The target is the glycine cleavage system H protein from an unclassified Candidatus Heimdallarchaeota archaeon.

Target sequence: MDFIKIDNYEIATDRSYLTSHEWVKELPDGTWMMGISDYAQKMLREISYVQFEDVNEDFDAKDVIVVVEALKATGDIYAPFDCTLIEVNEVLEDSPELVTDSPYEKGYLIKIKPRSDDRSSLLSPQKYADLVTDELAEF

Starting binder sequence: NESEGGKGGNSPEEEEKRAEHFERVMYDVMKLKLRRALRRKFTREEVEAIIEKLIKKFKKFQKRMGVPDDVPVEEIVRDFFSDYLESR

Here is the predicted structure of the unmutated complex.
């Protein structure tokens, strides 16, 4: 898997991103995997709990669809576009540290099915890398 | 008076911190579920199903975090949603 590297943060290049630091990856069957970036999981630090919604529920763009709880922070995870929740990564109920240890693979959060063709919220890996670089430079 | 209490392997301070975190997580999650129920105007039956699922998941989380059973998960969850259920 190829990465763009910004400081100690990795950005997988085989998927798209949101300005709120989620990643989304279209699968061959037309469903999409979703998780949080390496940058996001490092900002949250020690993740203790992942709250999922129910499978087969519909969500509008920008609805909270997952909540990631960490010891010092809470991460709301927003639907990237209008979608239906198809699958939750149930192993995270017992092993939420996978979000930290493998944010781009074993630590994925959900699979969704789009209900619209609107992709205006999606950033390329390079545009997301530019966003991360800008956020780091503001300190 | 708690000479046997140390046999659990965790300090009282660490247990208190885990219990505080566990409760914070429960309320964060329940607030999200309630906001969604209000927006989508979930029926009483739909909210009862949410309650039962939350209790099951929170009890599993309670065990994983080592939070003592004297934290009354079922009571906390049911009380949180009680006003909504009375309005339905």
């Amino acid at each position: 898997m190829d990465f763009i590297k910004i400081d100690n943060y990795e950005i997988a290049t085989d998927r798209s991103y949101l300005t709120s630091h989620e990643w989304v990856k279209e699968l061959p069957d037309g469903t999409w995997m979703m998780g949080i970036s390496d940058y996001a999981q490092k900002m949250l630090r020690e993740i203790s709990y992942v709250q999922f919604e129910d499978v087969n529920e519909d969500f509008d763009a920008k609805d909270v669809i997952v909540v990631v709880e960490a010891l010092k922070a809470t991460g709301d995870i927003y639907a990237p576009f209008d979608c239906t929740l198809i699958e939750v990564n149930e192993v995270l109920e017992d092993s939420p540290e996978l979000v930290t240890d493998s944010p781009y693979e074993k630590g994925y959060l959900i699979k969704i099915k789009p209900r619209s063709d609107d992709r205006s919220s999606l950033l390329s890996p390079q545009k997301y890398a530019d966003l991360v670089t800008d956020e780091l430079a503001e300190f | 008076n708690e000479s046997e209490g140390g046999k659990g392997g965790n300090s009282p301070e660490e247990e208190e911190k885990r219990a505080e975190h566990f409760e914070r997580v429960m309320y964060d999650v329940m607030k999200l579920k309630l906001r969604r129920a209000l927006r989508r105007k979930f029926t009483r039956e739909e909210v009862e199903a949410i309650i039962e699922k939350l209790i099951k998941k929170f009890k599993k989380f309670q065990k994983r975090m080592g939070v003592p059973d004297d934290v009354p998960v079922e009571e906390i969850v049911r009380d949180f949603f009680s006003d909504y259920l009375e309005s339905r």

All structures and binding outcomes here are computed predictions, with no affinity measurements behind them.

## Mutant 1

Upon mutation of the binder's Asp28 to Ser and Leu32 to His, the complex is predicted to form far less readily than with the starting design, our first reference. Both positions lie on helix 1. Asp28 hydrogen-bonds to the target's Thr74 and sits beside its like-charged Glu69, while Leu32 covers its Val64 and Val67. The mutant has no reliable bound structure, and we cannot tell which mutation is responsible.

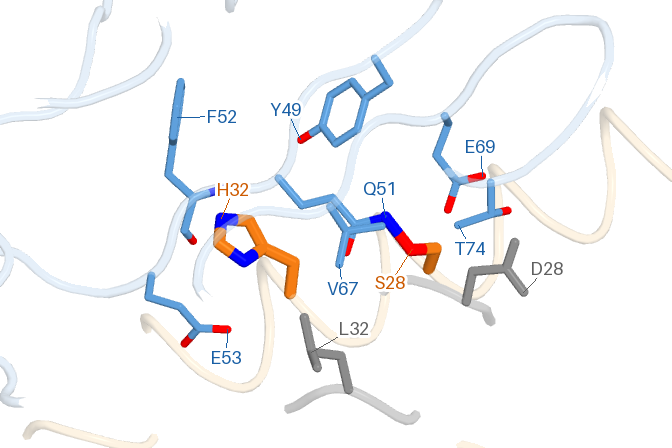
Asp28 to Ser and Leu32 to His, with old side chains gray, new ones orange and target residues, including Val67, Glu69 and Thr74, blue. The close-ups each come from a single predicted structure, whose polar contacts are dashed; a bond that most other predictions lack is treated as absent in the text.

## Mutant 2

If Val25 to Phe is applied to the binder, predicted binding goes down sharply. Val25, on helix 1, rests against the target's Tyr49 and Glu69. With phenylalanine there, no convincing placement emerges. A plausible inference is that the ring is too large for the space that valine fills.

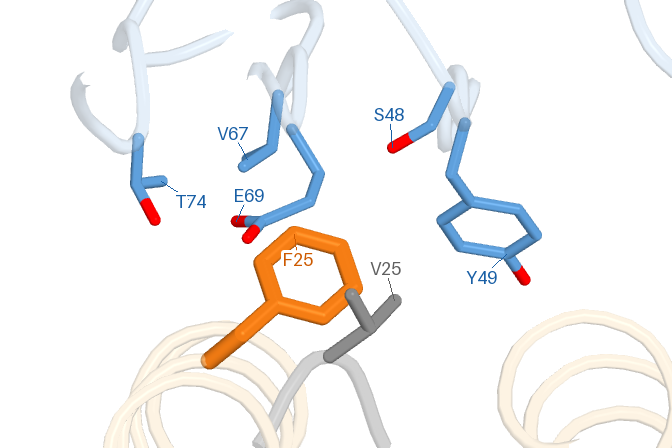
Val25 to Phe, near the target's Tyr49 and Glu69.

## Mutant 3

In the Lys56 to Arg mutant, modelled recognition of the target improves over the reference. Neither side chain at this helix 2 position touches the target consistently, and both are positive, so the contacts do not explain the gain. Arg56 is carried forward in the new reference.

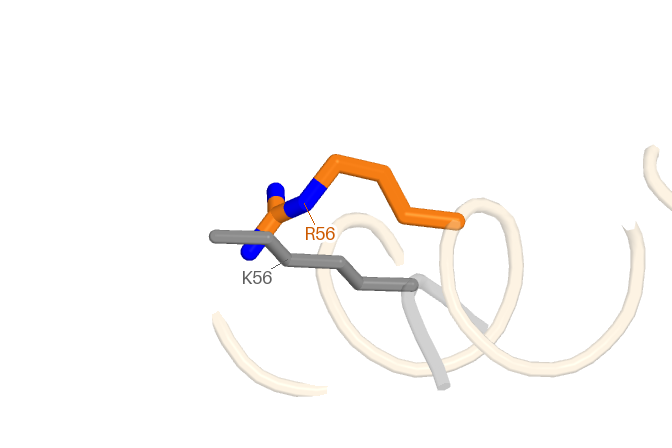
Lys56 to Arg, with no target residue close enough to be drawn.

## Mutant 4

On this prediction, Val29 to Ile makes binding weaker. Val29, on the binder's helix 1, leans against the target's Tyr49 and Gln51. Isoleucine adds only one carbon, yet this mutant cannot be placed on the target with confidence, leaving no new contacts to interpret. The reference keeps valine.

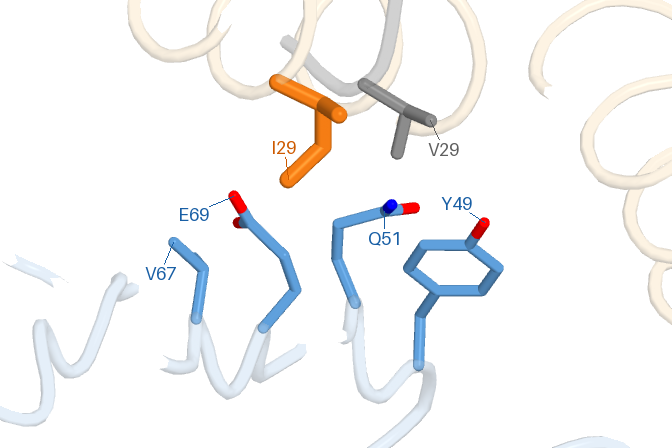
Val29 to Ile, near the target's Tyr49, Gln51, Val67 and Glu69.

## Mutant 5

The binder bearing Ile50 to Lys is predicted to outperform the reference by a wide margin. Ile50, on helix 2, has no lasting target contact, whereas lysine forms salt bridges with the target's Asp54 and Glu57. A long, positive side chain appears well suited to this acidic patch.

Other binder residues engage too: Arg36 hydrogen-bonds to the backbone of the target's Asp58, Phe42 meets its Glu57, and Lys57 pairs with its Glu93. This mutant becomes the reference.

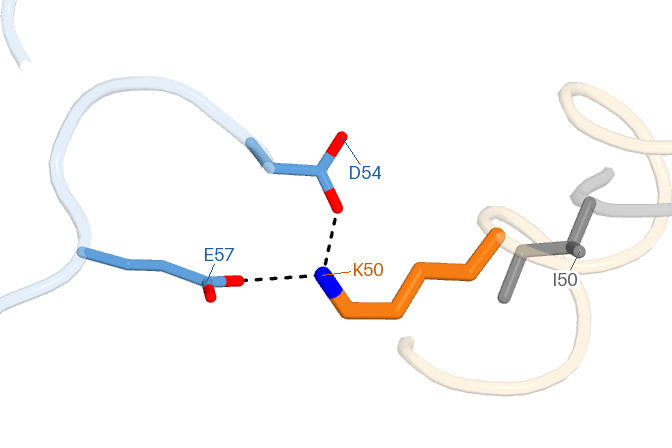
Ile50 to Lys, with the target's Asp54 and Glu57.

## Mutant 6

Upon mutation of Leu32 to His alone, the modelled complex forms more readily. In the reference, Leu32 touches only the target's Val67. Histidine keeps that contact and adds the target's Gln51, while the binder's Arg36 settles against Glu53. A flat, polar ring may suit this border between greasy and polar surface.

His32 is carried forward. It also appeared in mutant 1, so that loss presumably reflects Ser28, the combination or the earlier background.

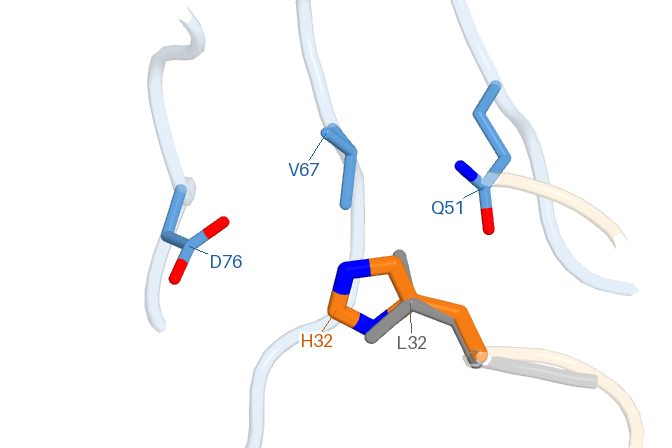
Leu32 to His, with the target's Gln51, Val67 and Asp76.

## Mutant 7

If Arg36 to Glu is applied, binding is expected to go down. From helix 1, Arg36 forms salt bridges with the target's Glu53 and Glu57 and lies against its Phe59. Glutamate holds none of these, probably because it is shorter and is repelled by the acids. The binder's Phe42 also loses the target's Glu57, and its Lys57 loses the bridge to Glu93. Arginine stays.

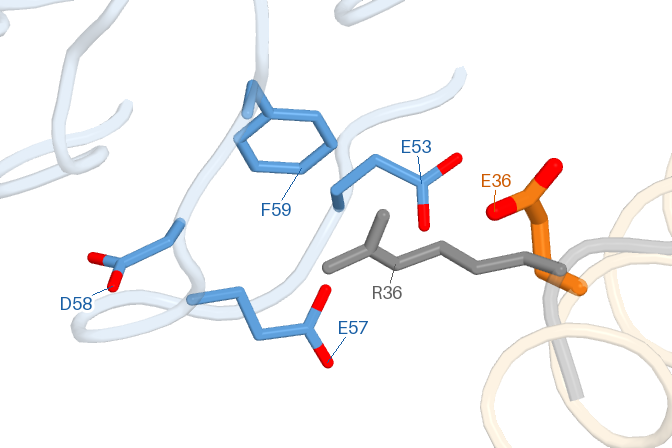
Arg36 to Glu, with the target's Glu53, Glu57 and Phe59.

## Mutant 8

In the Lys53 to Phe mutant, predicted recognition is poorer than in the reference. Lys53, on helix 2, makes a salt bridge with the target's Asp54, and the uncharged ring finds no partner in its place. Helix 1 suffers too: the binder's Lys33 loses its bridge to the target's Glu53, and Arg36 loses close contact with Glu53 and Phe59. The mutation is dropped.

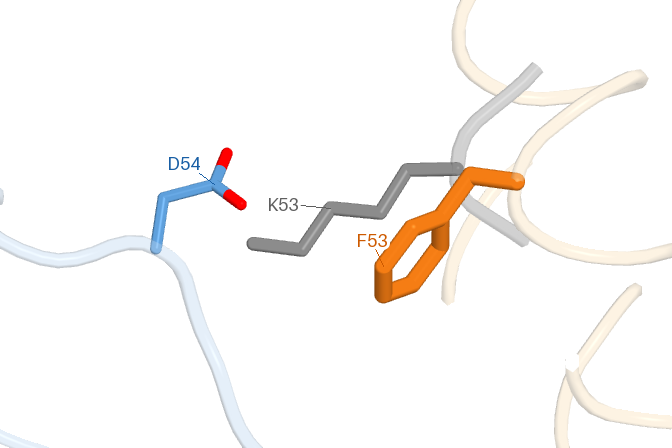
Lys53 to Phe, with the target's Asp54.

## Mutant 9

On this prediction, Lys53 to Tyr makes binding weaker. Tyrosine's hydroxyl could in principle hydrogen-bond to the target's Asp54, but no stable contact replaces the salt bridge. The binder's Phe42 and Lys50 also lose the target's Glu57, although Asp28 gains a hydrogen bond to its Gln51. Both aromatic mutants suggest that position 53 needs its charge, and lysine stays.

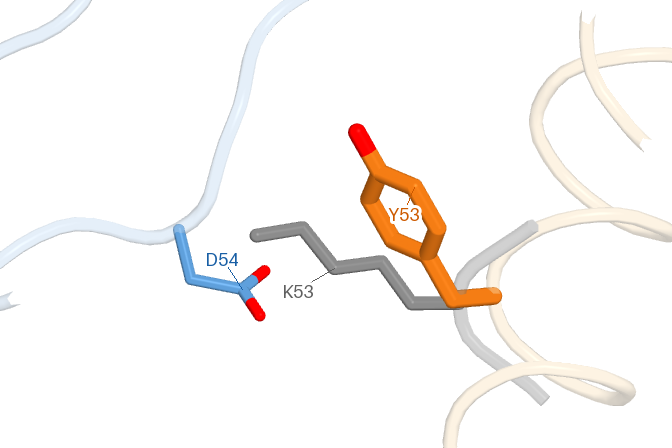
Lys53 to Tyr, with the target's Asp54.

## Mutant 10

The binder bearing His21 to Val and Lys50 to Asn is predicted to underperform the reference badly. His21, on helix 1, hydrogen-bonds to the target's Ser48 and touches its Leu71; valine retains only Leu71. Asn50 merely grazes the target's Asp54, where lysine bridged both Asp54 and Glu57.

Mutant 5 makes the lost charge a likely contributor, but the two effects cannot be separated. Neither mutation is kept.

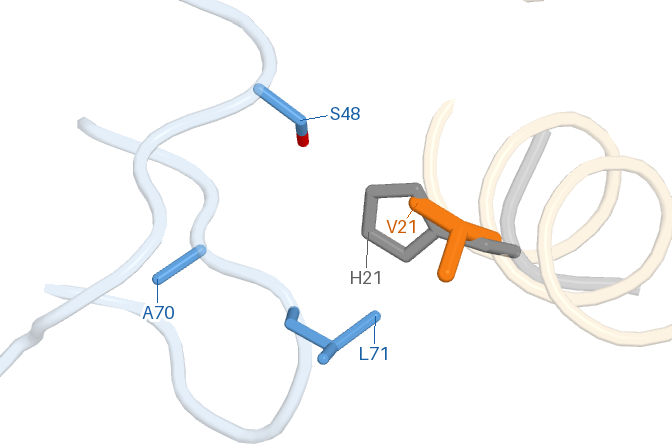
His21 to Val, with the target's Ser48, Ala70 and Leu71.

## Mutant 11

Upon mutation of Lys60 to Ile and Phe61 to Arg, both on helix 2, the complex is computed to form far less readily. Lys60 pairs with the target's Glu93, while isoleucine contributes no regular contact. Phe61 lies against the target's Ser48 and Tyr49; arginine keeps Tyr49 and gains a salt bridge with Glu69.

Elsewhere, the binder's Arg36 loses its bridge to the target's Glu53, and Arg64 leaves Pro96. A new salt bridge thus does not guarantee a predicted gain. Either mutation could account for the loss, and both are dropped.

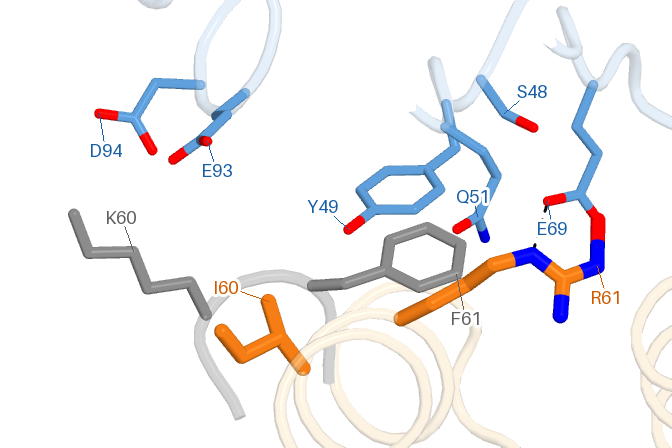
Lys60 to Ile and Phe61 to Arg, with the target's Tyr49, Glu69 and Glu93.

## Mutant 12

If Val29 to Ile and Glu48 to Leu are applied together, predicted binding goes up. Ile29 keeps valine's contacts with the target's Tyr49 and Gln51 and extends to Val67 and Glu69. Nearby, the binder's His32 gains a hydrogen bond to the target's Asp76, and Lys33 reaches its Gln51. Position 48, on helix 2, stays clear of the target, though losing a negative charge may help near so acidic a surface.

Ile29 alone fared worse in mutant 4, so the gain may depend on Leu48 or on the intervening Lys50 and His32. Both mutations enter the reference.

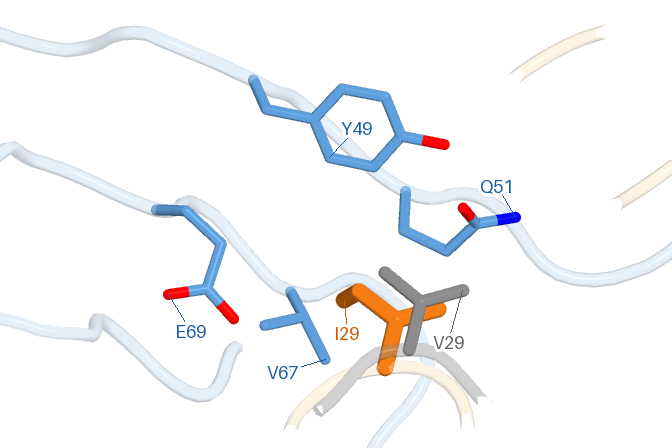
Val29 to Ile, with the target's Tyr49, Gln51, Val67 and Glu69.

## Mutant 13

In the Ile29 to Tyr mutant, modelled recognition is far poorer than in the reference. Tyrosine still touches the target's Tyr49 and Gln51 and hydrogen-bonds to its Phe52 backbone, but gives up Val67 and Glu69. The binder's Lys33 loses its own bond to that backbone, and His32 loses the target's Asp76. The large ring seems to disturb its neighbors, outweighing new polar contacts elsewhere. Isoleucine stays.

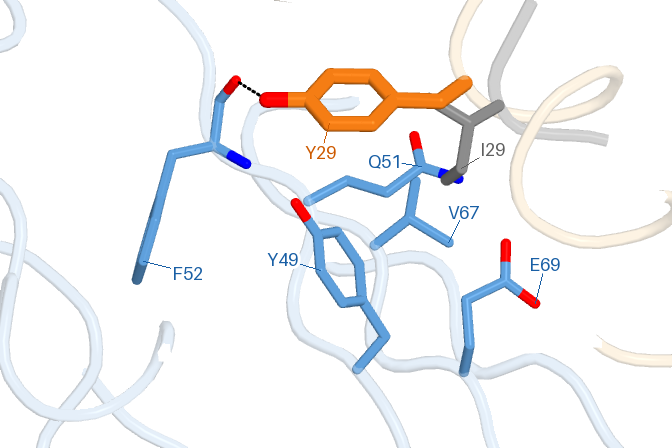
Ile29 to Tyr, with the target's Tyr49, Gln51 and Phe52.

## Mutant 14

On this prediction, Arg39 to Lys makes binding essentially no different. Arg39, on helix 1, only brushes the target's Asp63, whereas lysine forms salt bridges with its Asp60 and Asp63. The charge is unchanged, and such peripheral pairs may add little because water competes for them. The reference stands.

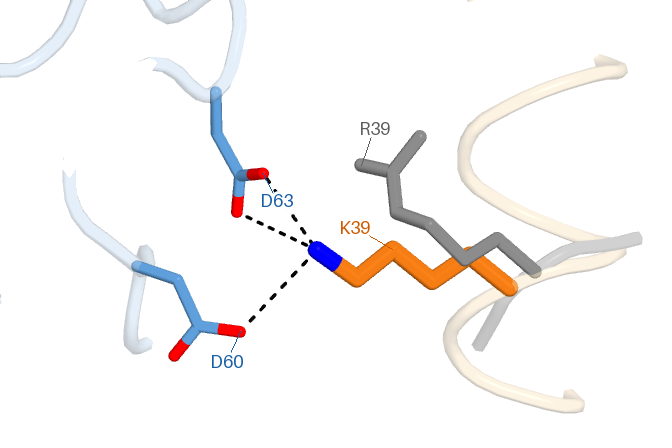
Arg39 to Lys, with the target's Asp60 and Asp63.

## Mutant 15

The binder bearing Glu2 to Leu and Asp28 to Asn is predicted to perform like the reference. Position 2, in the N-terminal loop, has no persistent target contact with either residue. Asn28 turns the like-charge encounter with the target's Glu69 into a hydrogen bond. That looks favorable, so the contacts leave the flat result unexplained. Neither mutation is adopted.

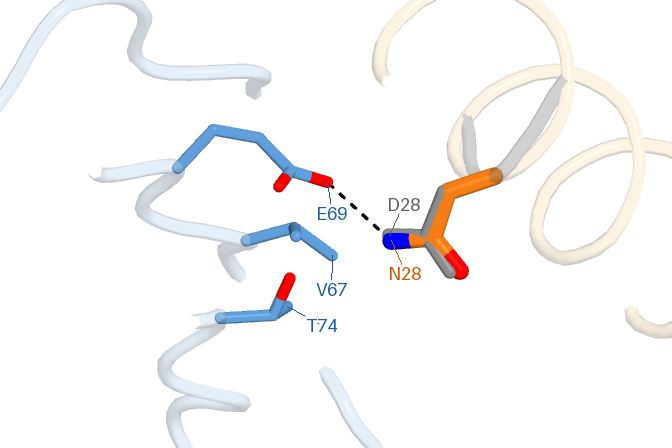
Asp28 to Asn, with the target's Val67, Glu69 and Thr74.

## Mutant 16

Upon mutation of Asn1 to Ser and Phe42 to Tyr, the modelled complex forms about as readily. The N-terminal residue remains unengaged. Phe42, in the loop between the helices, rests on the target's Glu57; tyrosine preserves that contact and adds a hydrogen bond, and the binder's Arg40 also pairs with Glu57. This glutamate already has Arg36 and Lys50 as binder partners, so more may offer little. The reference is unchanged.

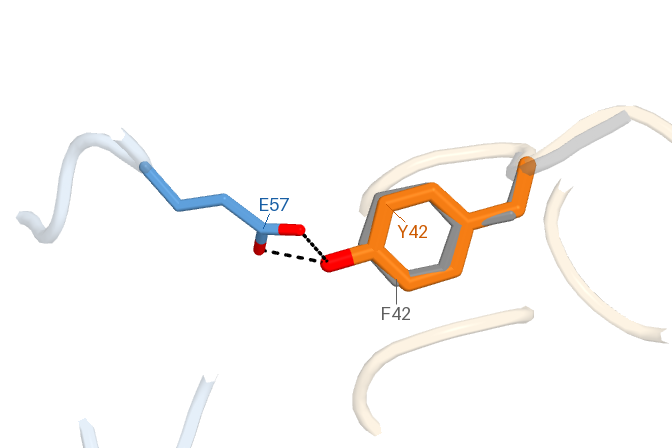
Phe42 to Tyr, with the target's Glu57.

## Mutant 17

If Lys53 to His is applied to the binder, computed binding goes down. Histidine, shorter and mostly neutral, fails to hold the target's Asp54. The binder's Arg36 also loses the target's Glu53, although Arg40 gains a bridge to its Glu57. All three rings tried here forfeit the Asp54 salt bridge, supporting the inference that charge and reach matter. Lysine stays.

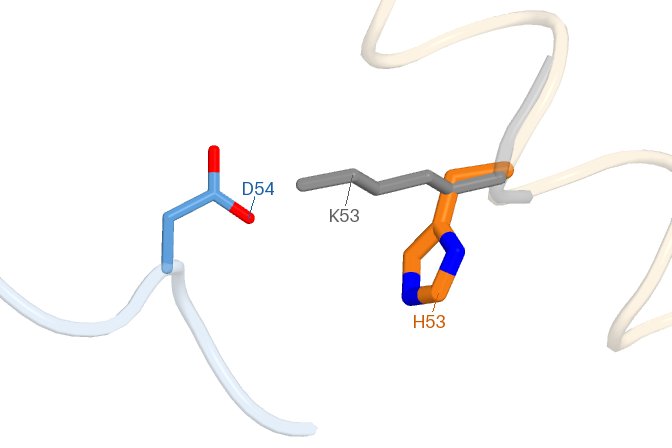
Lys53 to His, with the target's Asp54.

## Mutant 18

In the mutant with Gly5 to Leu and Lys57 to Gln, predicted recognition about equals that of the reference. Gly5, in the N-terminal loop, has no settled contact, while leucine reaches the target's Glu46, Ser48 and Leu71. On helix 2, Lys57 only skims the target's Tyr49, Gln51 and Glu93; glutamine hydrogen-bonds to Gln51. The costs of ordering a flexible loop or losing a positive charge may offset these additions. Neither mutation is kept.

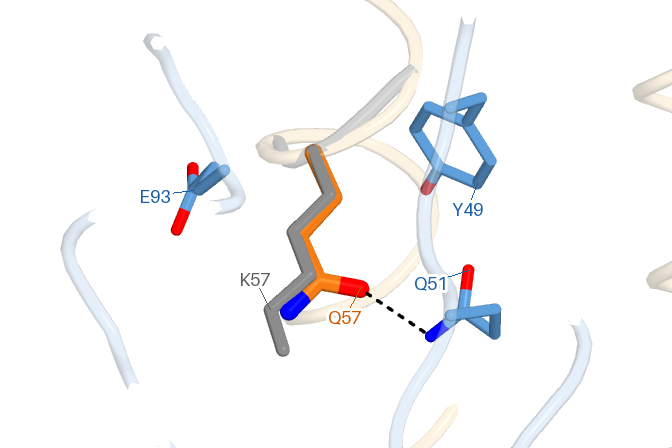
Lys57 to Gln, with the target's Tyr49, Gln51 and Glu93.

## What the target wants

The best design is mutant 12, which carries Val29 to Ile, Leu32 to His, Glu48 to Leu, Ile50 to Lys and Lys56 to Arg. It is predicted to bind far better than the starting design, with a confidently modelled interface.

Final binder sequence: NESEGGKGGNSPEEEEKRAEHFERVMYDIMKHKLRRALRRKFTREEVLAKIEKLIRKFKKFQKRMGVPDDVPVEEIVRDFFSDYLESR

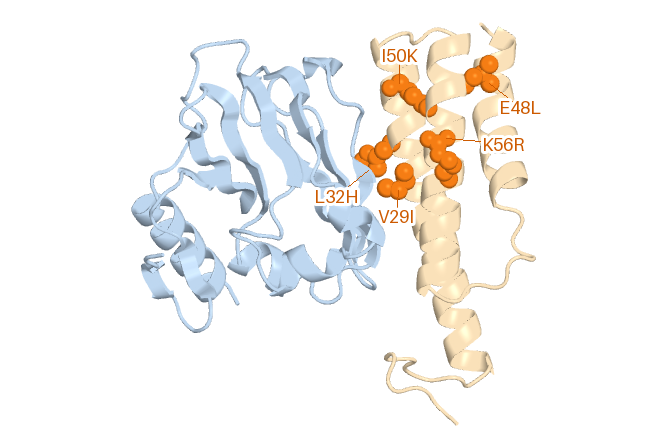
The final complex, with the target pale blue, the binder pale orange and side chains that differ from the start as orange spheres.

The predictions favor long, positive side chains facing the target's acidic patch of Glu53, Asp54 and Glu57. The binder's Arg36, Lys50 and Lys53 have the clearest support, and Lys33 joins them. On helix 2, Lys60 pairs with the target's Glu93 and Asp94, and Arg64 hydrogen-bonds to the backbone of its Ser48 and Glu93.

Over the target's strands, they favor compact hydrophobic residues at binder positions 25 and 29, with Val25 and Ile29 against Tyr49 and Glu69. His32 suits the mixed surface of the target's Val64, Val67 and Asp76. The binder's Phe58 and Phe61 also cover Tyr49, and His21 holds Ser48 and Leu71, although none of these three is tested alone.

The predictions disfavor large aromatic rings at binder positions 25 and 29, a negative charge at 36 and neutral rings in place of Lys53. Extra contacts at the edges bring little predicted benefit, and a mutation that fares poorly in one design can be part of a gain in another.